The surface this antibody Fv covers runs from a helix, through a short loop, onto neighboring strands, with arginines scattered among small hydrophobic patches. It belongs to a HigB family toxin of a type II toxin-antitoxin system, from a Poribacteria bacterium. All structures and binding effects here are predicted, and none is an experimental result.

Target: MRIDRENELAKFAERHPNTRASLNHWAQLMREGSFKSIIELREAFGRVAPVKVRPKRFNRDSITLTVFNISGNDARLIAVVHYAKQVVIIDQVLTHDEYDTGNWRK

Starting design: VH: QVQLVESGPGLVQPSQSLSITCTVSGFSSDDYQDHWVRQSPGKGLEWLGVIEADGETFYNAAFISRLSITKDNSKSQVFFKMNSLQPNDTAVYYCDRTSALDSEDTYWGQGTLVTVSA VL: DVLMTQSPLSLPVSLGDQASISCRSSQTLLVRNGDNELEWYLQKPGQSPKLLIYKASNRAYGVPDRFSGSGSGTDFTLKISRVEAEDLGVYYCFQYLHLPLTFGGGTKLEIK

A model of the two together, with the target as the first chain:
């Protein structure tokens, strides 16, 4: 799949160098794969969550964000996955603690 | 404390529908799944299906023609419906909430016995 | 469907014994990220299943360190280093990768 806003991975890895290898591996698997559903994502990435949100920064319509575990519980990668277009848009990468605040939904 | 409580009919007549409500209390994660599992002496534990946090459902193919899982997040309830029950559907039915991200976060209800008369 | 085969079906022990339970899957449970999507549950009489081990080898919160999981791919083992009375019940392996999700047939740990 094509990855948009991939520079967000490098930005996070600069602040959290222990996650760099896992983020690079995630990006490699995503580029090499052609995933058609969350079931296929789980075959490659393991635990993946589809979360419906209504963030104020988007239209009033709800969207599904797809959340990936990075480096076990060290980080969460949050993306919009367009299965039909085969595009993944990086929304943000967060530490586990930042994710647990819930602010990423806003 | 997270608690799940199944509420079901107990006794069902053959060919009738089964409806079970799972009520979830306590704090829950926005990245959760709600699974339905049944247990019978003849078949052990059987996974029936799941509703994802975004509302997408996946069903065991053996049950897909007669099974429906829905939810109402405003009431913290998950609904299980199965049609055309037969005596071999007699089992304890469980709801199970698990994080789709953290495997350690899994919570089971106490189960509800459903008996389908012969 | 992925077939989960446990052995033995019944495991009689004395308290303080070591116990070992095997689980074999008909398909690999190894994800490309290196994780094994296999769980172990204990069901005590009259109770719902409780998670013991996730990702084949990680103890769930509050699980004593006498429990250990090992294995990868298709062959997995649960070990109890010193069985206590509270460990008695039925143990299930569970695969969490391939739909439909499937359980093993169970292993009953019981006193001789």
């Amino acid at each position: 799949m094509r990855i948009d806003r991939e520079n967000e991975l490098a930005k996070f890895a600069e602040r959290h160098p222990n996650t760099r290898a896992s983020l690079n591996h995630w990006a490699q698997l995503m580029r090499e794969g052609s995933f058609k559903s969350i079931i296929e994502l789980r075959e490659a990435f393991g635990r993946v969550a589809p979360v419906k949100v209504r963030p104020k920064r988007f239209n009033r319509d709800s969207i599904t964000l797809t959340v990936f575990n990075i480096s076990g519980n060290d980080a969460r990668l949050i993306a919009v996955v367009h299965y039909a277009k085969q595009v993944v848009i990086i929304d943000q990468v967060l530490t586990h603690d930042e994710y647990d605040t819930g602010n990423w939904r806003k | 404390q997270v608690q799940l409580v199944e509420s079901g009919p107990g006794l069902v007549q053959p060919s009738q529908s089964l409806s079970i409500t799972c009520t979830v209390s306590g704090f829950s994660s926005d990245d959760y799944q709600d699974h339905w599992v049944r247990q019978s002496p003849g078949k052990g534990l059987e996974w029936l299906g799941v509703i994802e946090a975004d509302g997408e459902t996946f069903y065991n193919a053996a049950f897909i023609s007669r099974l429906s899982i829905t939810k109402d997040n405003s009431k913290s309830q998950v609904f299980f419906k199965m049609n055309s029950l037969q005596p071999n559907d007699t089992a304890v039915y469980y709801c199970d909430r698990t994080s789709a991200l953290d495997s350690e976060d899994t919570y089971w209800g106490q189960g509800t016995l459903v008996t389908v008369s012969a | 469907d992925v077939l989960m085969t446990q052995s033995p079906l019944s495991l009689p022990v004395s308290l303080g014994d070591q116990a070992s339970i095997s689980c074999r899957s008909s398909q690999t449970l190894l994800v490309r990220n290196g994780d094994n999507e296999l769980e172990w549950y204990l069901q005590k009489p009259g109770q719902s299943p409780k998670l013991l081990i996730y990702k084949a080898s990680n103890r769930a919160y509050g699980v004593p360190d006498r429990f250990s999981g090992s294995g990868s791919g298709t062959d997995f083992t649960l070990k109890i280093s010193r069985v206590e009375a509270e460990d008695l019940g039925v143990y299930y392996c569970f695969q969490y990768l391939h739909l439909p999700l499937t359980f093993g047939g169970g292993t009953k740990l019981e006193i001789k």

Numbering is sequential along each chain, and residues without a heavy-chain or light-chain label are the target's. At the outset, heavy-chain Leu101 lies against the strands around Val67, heavy-chain Glu52 pairs with Arg42, and light-chain CDR-L1 follows the backbone at Ala44 and Phe45. Each step is compared with the template, the best design so far.

We begin with heavy-chain D30V/F58L and light-chain E37M, and predicted binding is improved. Heavy-chain Val30 gives up a salt bridge to Arg105 but rests against it, Val51 and Trp104, suggesting that this patch suits a nonpolar group. Heavy-chain Leu58 keeps Ile39 and loses Ile38, while light-chain Met37 settles against Gly46. The swaps share the credit, and this becomes the template.

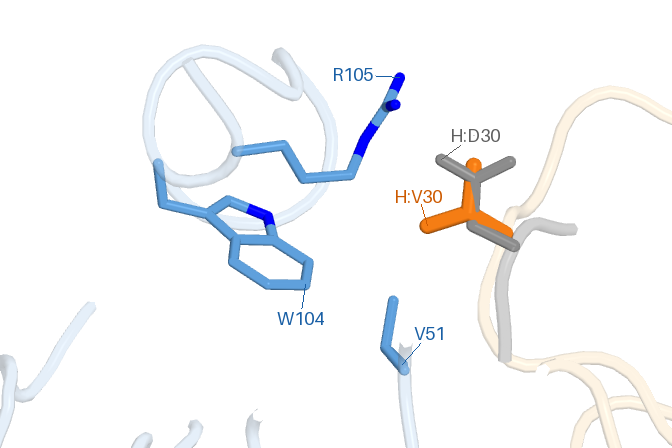
Heavy-chain D30V beside Val51, Trp104 and Arg105, with the old side chain gray, the new one orange and target residues blue. Dashes in these pictures mark polar contacts in a single prediction; a bond that most other predictions lack is treated as absent in the text.

Next, heavy-chain A100W with light-chain V31N/R32L/M37N is predicted to be very damaging. The model cannot place this variant reliably, so its contacts are unknown. Tryptophan may crowd the spot where heavy-chain Ala100 meets Ala49, and leucine cannot match the polar reach of light-chain Arg32, which lies along Leu29 and Ala44.

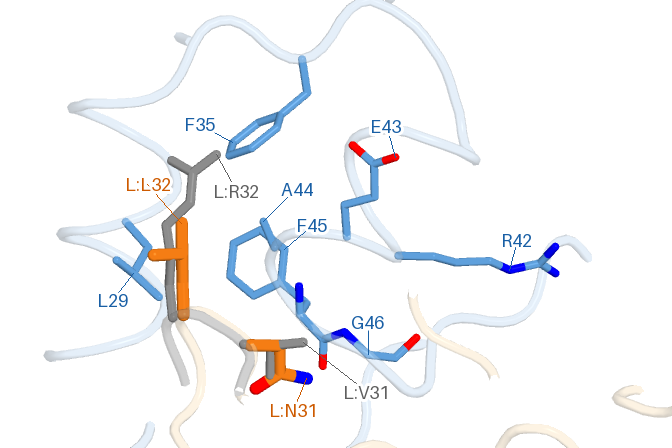
Light-chain R32L/V31N near Leu29, Glu43, Ala44 and Gly46.

With heavy-chain V30D/E52W/L58F, predicted affinity is much lower, and no dependable pose emerges. Two swaps restore starting residues. The third removes the carboxylate that pairs with Arg42 and puts a large ring beside Pro50, a plausible but unisolated cause.

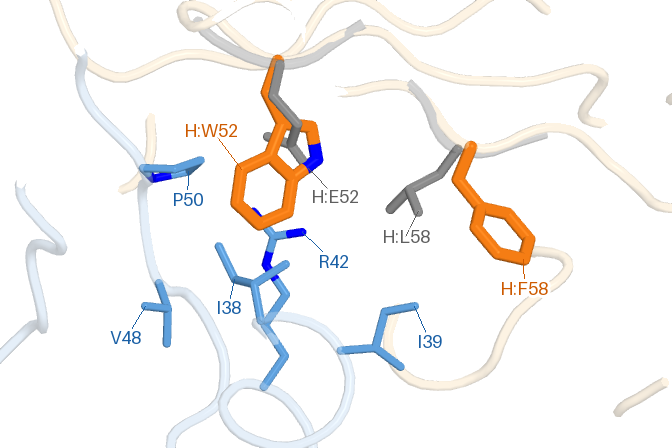
Heavy-chain E52W/L58F laid onto the template's pose, near Ile39, Arg42 and Pro50.

Heavy-chain D31Y with light-chain R32K/L97N/L99A is computed to be strongly unfavorable, leaving the placement uncertain. In the template, heavy-chain Asp31 hydrogen-bonds to Tyr99, and the two light-chain leucines cover Glu43 and Ile39. Smaller side chains may leave that helix poorly covered.

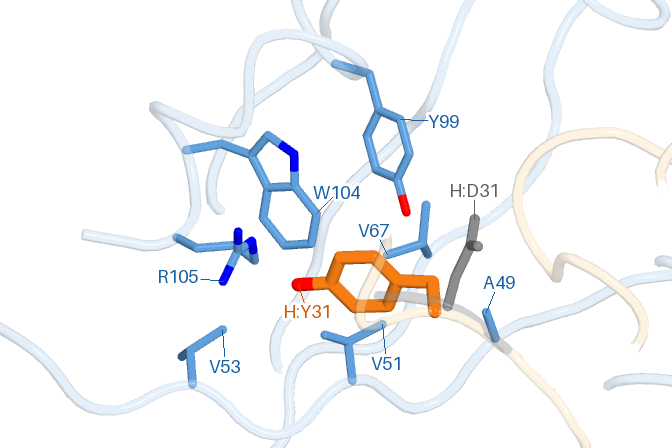
Heavy-chain D31Y laid onto the template's pose, near Tyr99, Trp104 and Arg105.

The heavy-chain pair V30L/A53F is predicted to be highly deleterious, and the model settles on no clear arrangement. Heavy-chain Val30 already meets Trp104, and heavy-chain Ala53 just grazes Pro50. Both swaps add bulk where there may be little room.

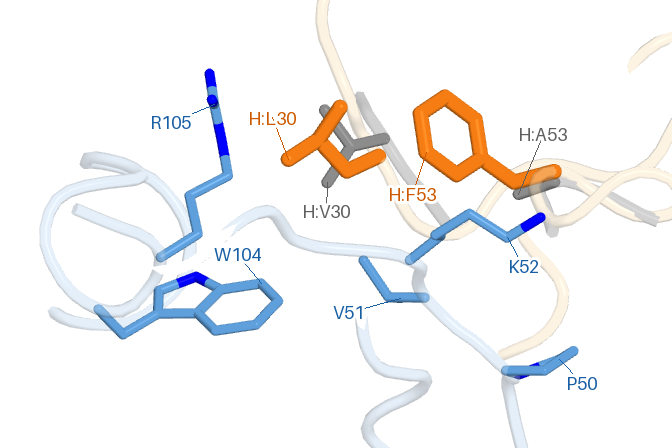
Heavy-chain V30L/A53F near Pro50, Val51, Trp104 and Arg105.

For light-chain V31E/K55V, predicted binding is sharply reduced, without a trustworthy pose. Light-chain Val31 sits against Glu43 and Gly46, where a carboxylate could be repelled by the acid and nearby backbone oxygens. Light-chain Lys55 only brushes Gly72.

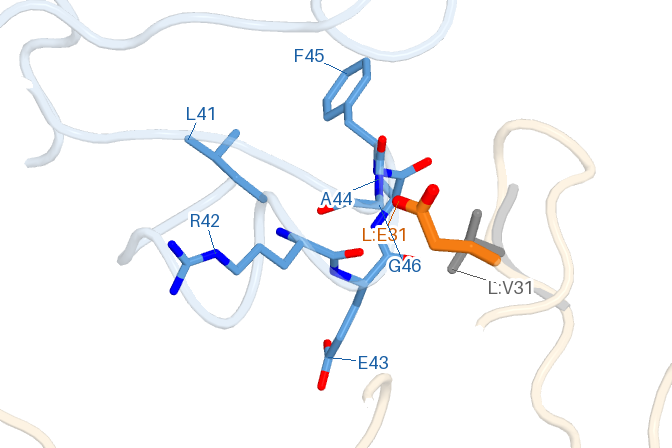
Light-chain V31E laid onto the template's pose, near Glu43, Ala44 and Gly46.

Now take heavy-chain V30M/L101F with light-chain N33I: predicted affinity is far lower. Heavy-chain Met30 keeps Arg105 but loses Val51 and Trp104, and heavy-chain Phe101 trades Val48 for Tyr99. Light-chain Ile33 reaches His25 and Leu29 but lacks the amide that bonded to the Phe45 backbone. These gains, and others nearby, apparently do not make up for the losses.

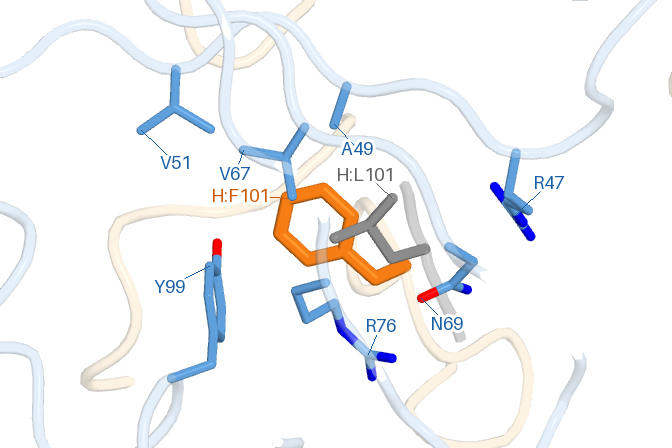
Heavy-chain L101F among Ala49, Val67, Asn69, Arg76 and Tyr99.

Heavy-chain Q33D/L101M with light-chain K55R is also computed to be very unfavorable. Heavy-chain Asp33 only skims Arg47, perhaps too short to form a salt bridge. Heavy-chain Met101 exchanges Val48 for Phe68, and light-chain Arg55 leans on Gly72. Elsewhere the heavy chain loses contacts with Trp104, Pro50 and Ile39, suggesting a looser fit.

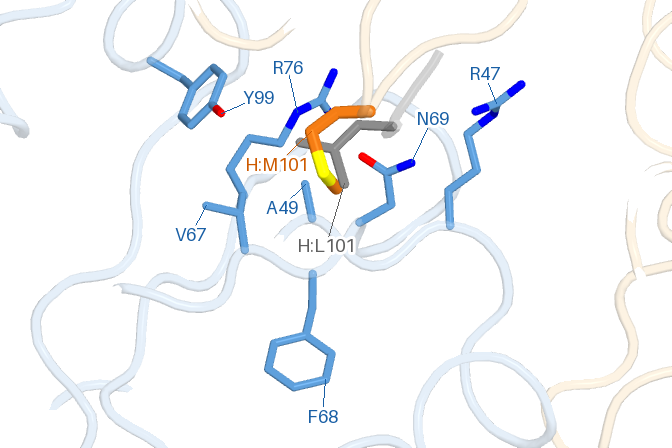
Heavy-chain L101M among Ala49, Val67, Phe68, Asn69 and Arg76.

Combining heavy-chain L101E with light-chain R32M is predicted to be severely damaging, and the docking becomes unreliable. Although Arg76 is close, glutamate would bring a charge against Val48, Ala49 and Val67, which probably favor leucine's hydrocarbon. The light chain also loses its arginine beside Leu29 and Ala44.

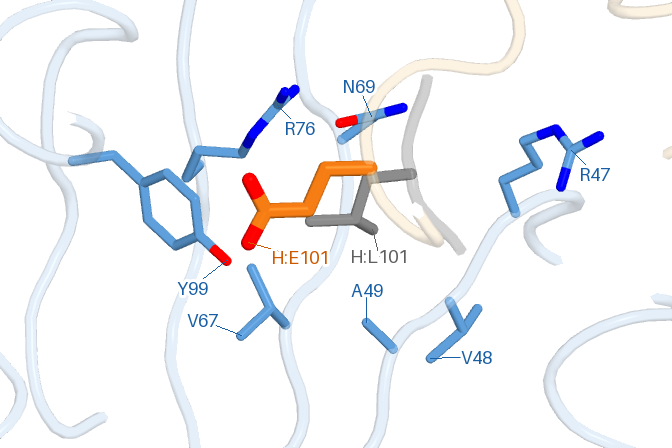
Heavy-chain L101E laid onto the template's pose, near Val48, Ala49, Val67 and Arg76.

Heavy-chain D54N with light-chain V31A is predicted to be beneficial. Where the aspartate only rested on Pro50, heavy-chain Asn54 makes a backbone hydrogen bond with it, lies along Val51 and Lys52, and hydrogen-bonds to Thr64. An amide can donate as well as accept, which may suit this strand edge. Light-chain Ala31 touches less than valine did, but neighboring light-chain Arg32 gains a backbone bond to Glu43. Both swaps enter the template.

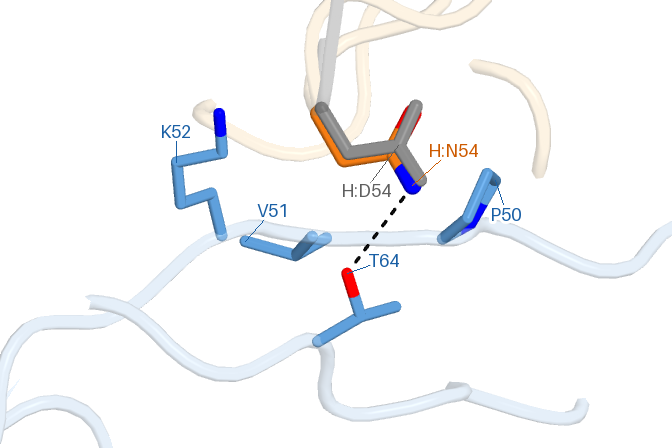
Heavy-chain D54N beside Pro50, Val51, Lys52 and Thr64.

With heavy-chain N54L/S103T and light-chain Y96F/L99T, predicted binding is greatly reduced, and the pose is in doubt. Leucine cannot supply the side-chain bond to Thr64. The other swaps alter residues touching Arg47 and Ile39, so the blame cannot be assigned.

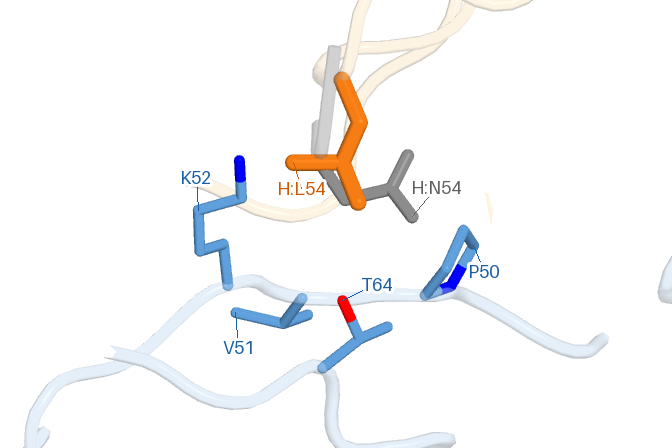
Heavy-chain N54L beside Pro50, Val51, Lys52 and Thr64.

Heavy-chain L101R with light-chain R32A gives much lower predicted affinity and no reliable placement. Arginine would put a positive charge beside Arg76, in the largely nonpolar site that leucine fills. Alanine, meanwhile, removes most of the side chain that meets Leu29 and Ala44.

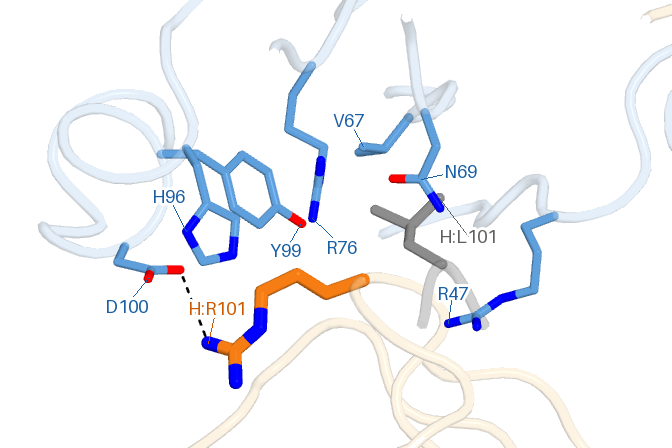
Heavy-chain L101R near Val67, Asn69, Arg76 and Tyr99.

Heavy-chain L58I/D102E is predicted to be roughly neutral. Heavy-chain Ile58 touches Ile39 as leucine did. Heavy-chain Glu102, longer than the loosely engaged aspartate, forms a salt bridge with Arg76 and a hydrogen bond to His96. The contacts do not explain why this brings no gain, and the template stays.

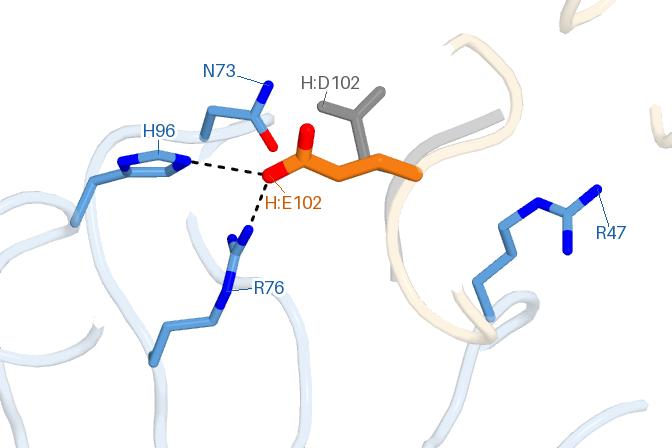
Heavy-chain D102E near Arg47, Asn73, Arg76 and His96.

For heavy-chain Q33L with light-chain Y96F/L99T, the computed effect is strongly unfavorable. Heavy-chain Leu33 offers nothing polar to Arg42 or Arg47. Light-chain Phe96 still meets Arg47, but light-chain Thr99 scarcely reaches Ile39. Heavy-chain Asn54 also loses its bonds to Pro50 and Thr64, so the disturbance seems to spread.

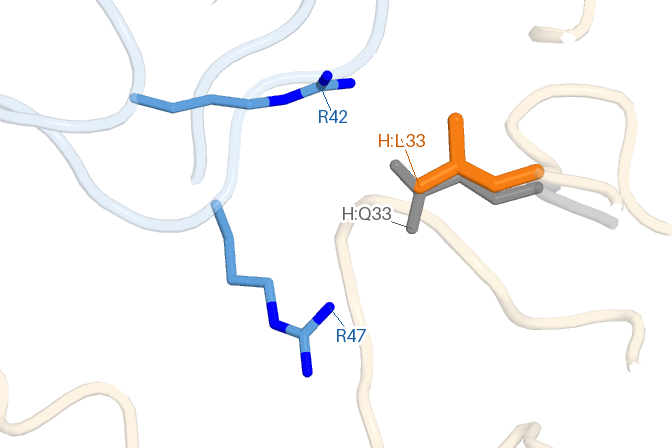
Heavy-chain Q33L beside Arg42 and Arg47.

Heavy-chain Q33E/D102N/S103P with light-chain L99F is predicted to be advantageous. Where glutamine made only glancing contact, heavy-chain Glu33 forms salt bridges with Arg42 and Arg47. It plausibly combines the reach aspartate lacks with the charge leucine lacks, though no variant isolates it. Heavy-chain Pro103 replaces a hydrogen bond to Arg47 with packing, heavy-chain Asn102 makes no lasting contact, and light-chain Phe99 covers Ile39. All four swaps are carried forward.

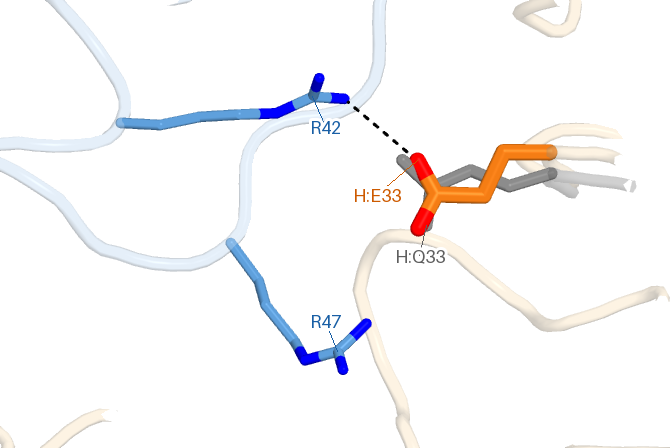
Heavy-chain Q33E beside Arg42 and Arg47.

Heavy-chain N54E/P103F with light-chain R32K/F99L is predicted to be highly deleterious, with no credible pose. Glutamate is longer than asparagine and cannot donate a side-chain hydrogen bond near Thr64, while phenylalanine may crowd Arg47. The light-chain swaps also change contacts at Ala44 and Ile39.

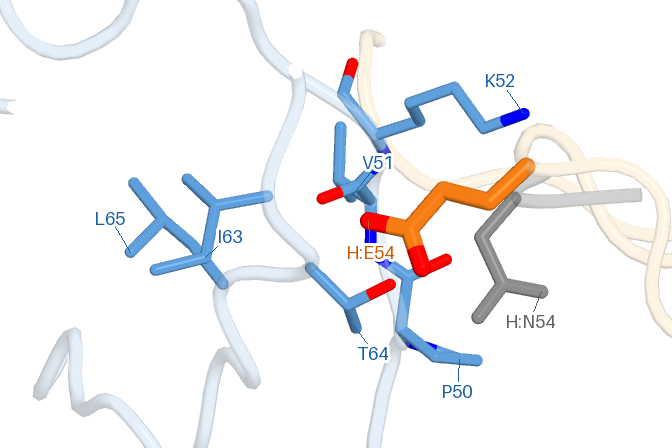
Heavy-chain N54E laid onto the template's pose, near Pro50, Lys52 and Thr64.

The best design overall therefore carries heavy-chain D30V/Q33E/D54N/F58L/D102N/S103P and light-chain V31A/E37M/L99F. Its predicted binding is greatly improved over the start, and its interface is modelled with confidence.

Final design: VH: QVQLVESGPGLVQPSQSLSITCTVSGFSSVDYEDHWVRQSPGKGLEWLGVIEANGETLYNAAFISRLSITKDNSKSQVFFKMNSLQPNDTAVYYCDRTSALNPEDTYWGQGTLVTVSA VL: DVLMTQSPLSLPVSLGDQASISCRSSQTLLARNGDNMLEWYLQKPGQSPKLLIYKASNRAYGVPDRFSGSGSGTDFTLKISRVEAEDLGVYYCFQYLHFPLTFGGGTKLEIK

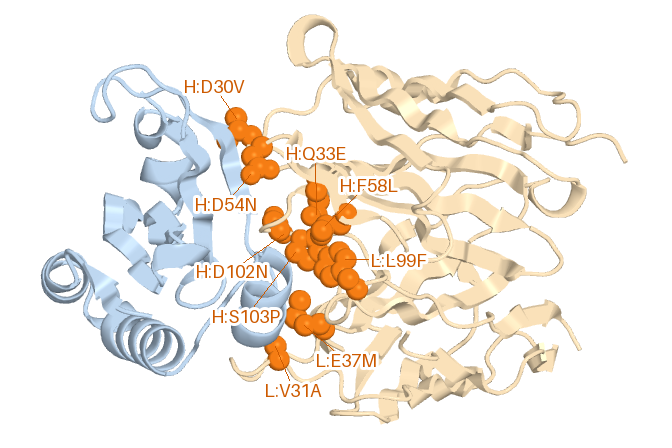
The whole final complex, with the target pale blue, the binder pale orange and side chains that differ from the start as orange spheres.

So what does this target want? The predictions favor acids facing Arg42 and Arg47: heavy-chain Glu33 pairs with both, heavy-chain Glu52 with Arg42, and light-chain Glu39 with Arg47. They favor leucine at heavy-chain 101 against the strands, a compact valine at heavy-chain 30 beside Trp104, and asparagine at heavy-chain 54 along Pro50 and Thr64. Ile39 is best covered by sizeable nonpolar side chains at heavy-chain 58 and light-chain 99. Light-chain Arg32 and Asn33 hold the backbone from Glu43 to Phase45, next to a small residue at light-chain 31.

The predictions argue against charge or a different shape at heavy-chain 101, extra bulk at heavy-chain 30, 53 or 100, an acid at light-chain 31, and a small side chain at light-chain 99. Because swaps came in groups, each of these preferences is an inference, and a new salt bridge alone is no guarantee of higher predicted affinity.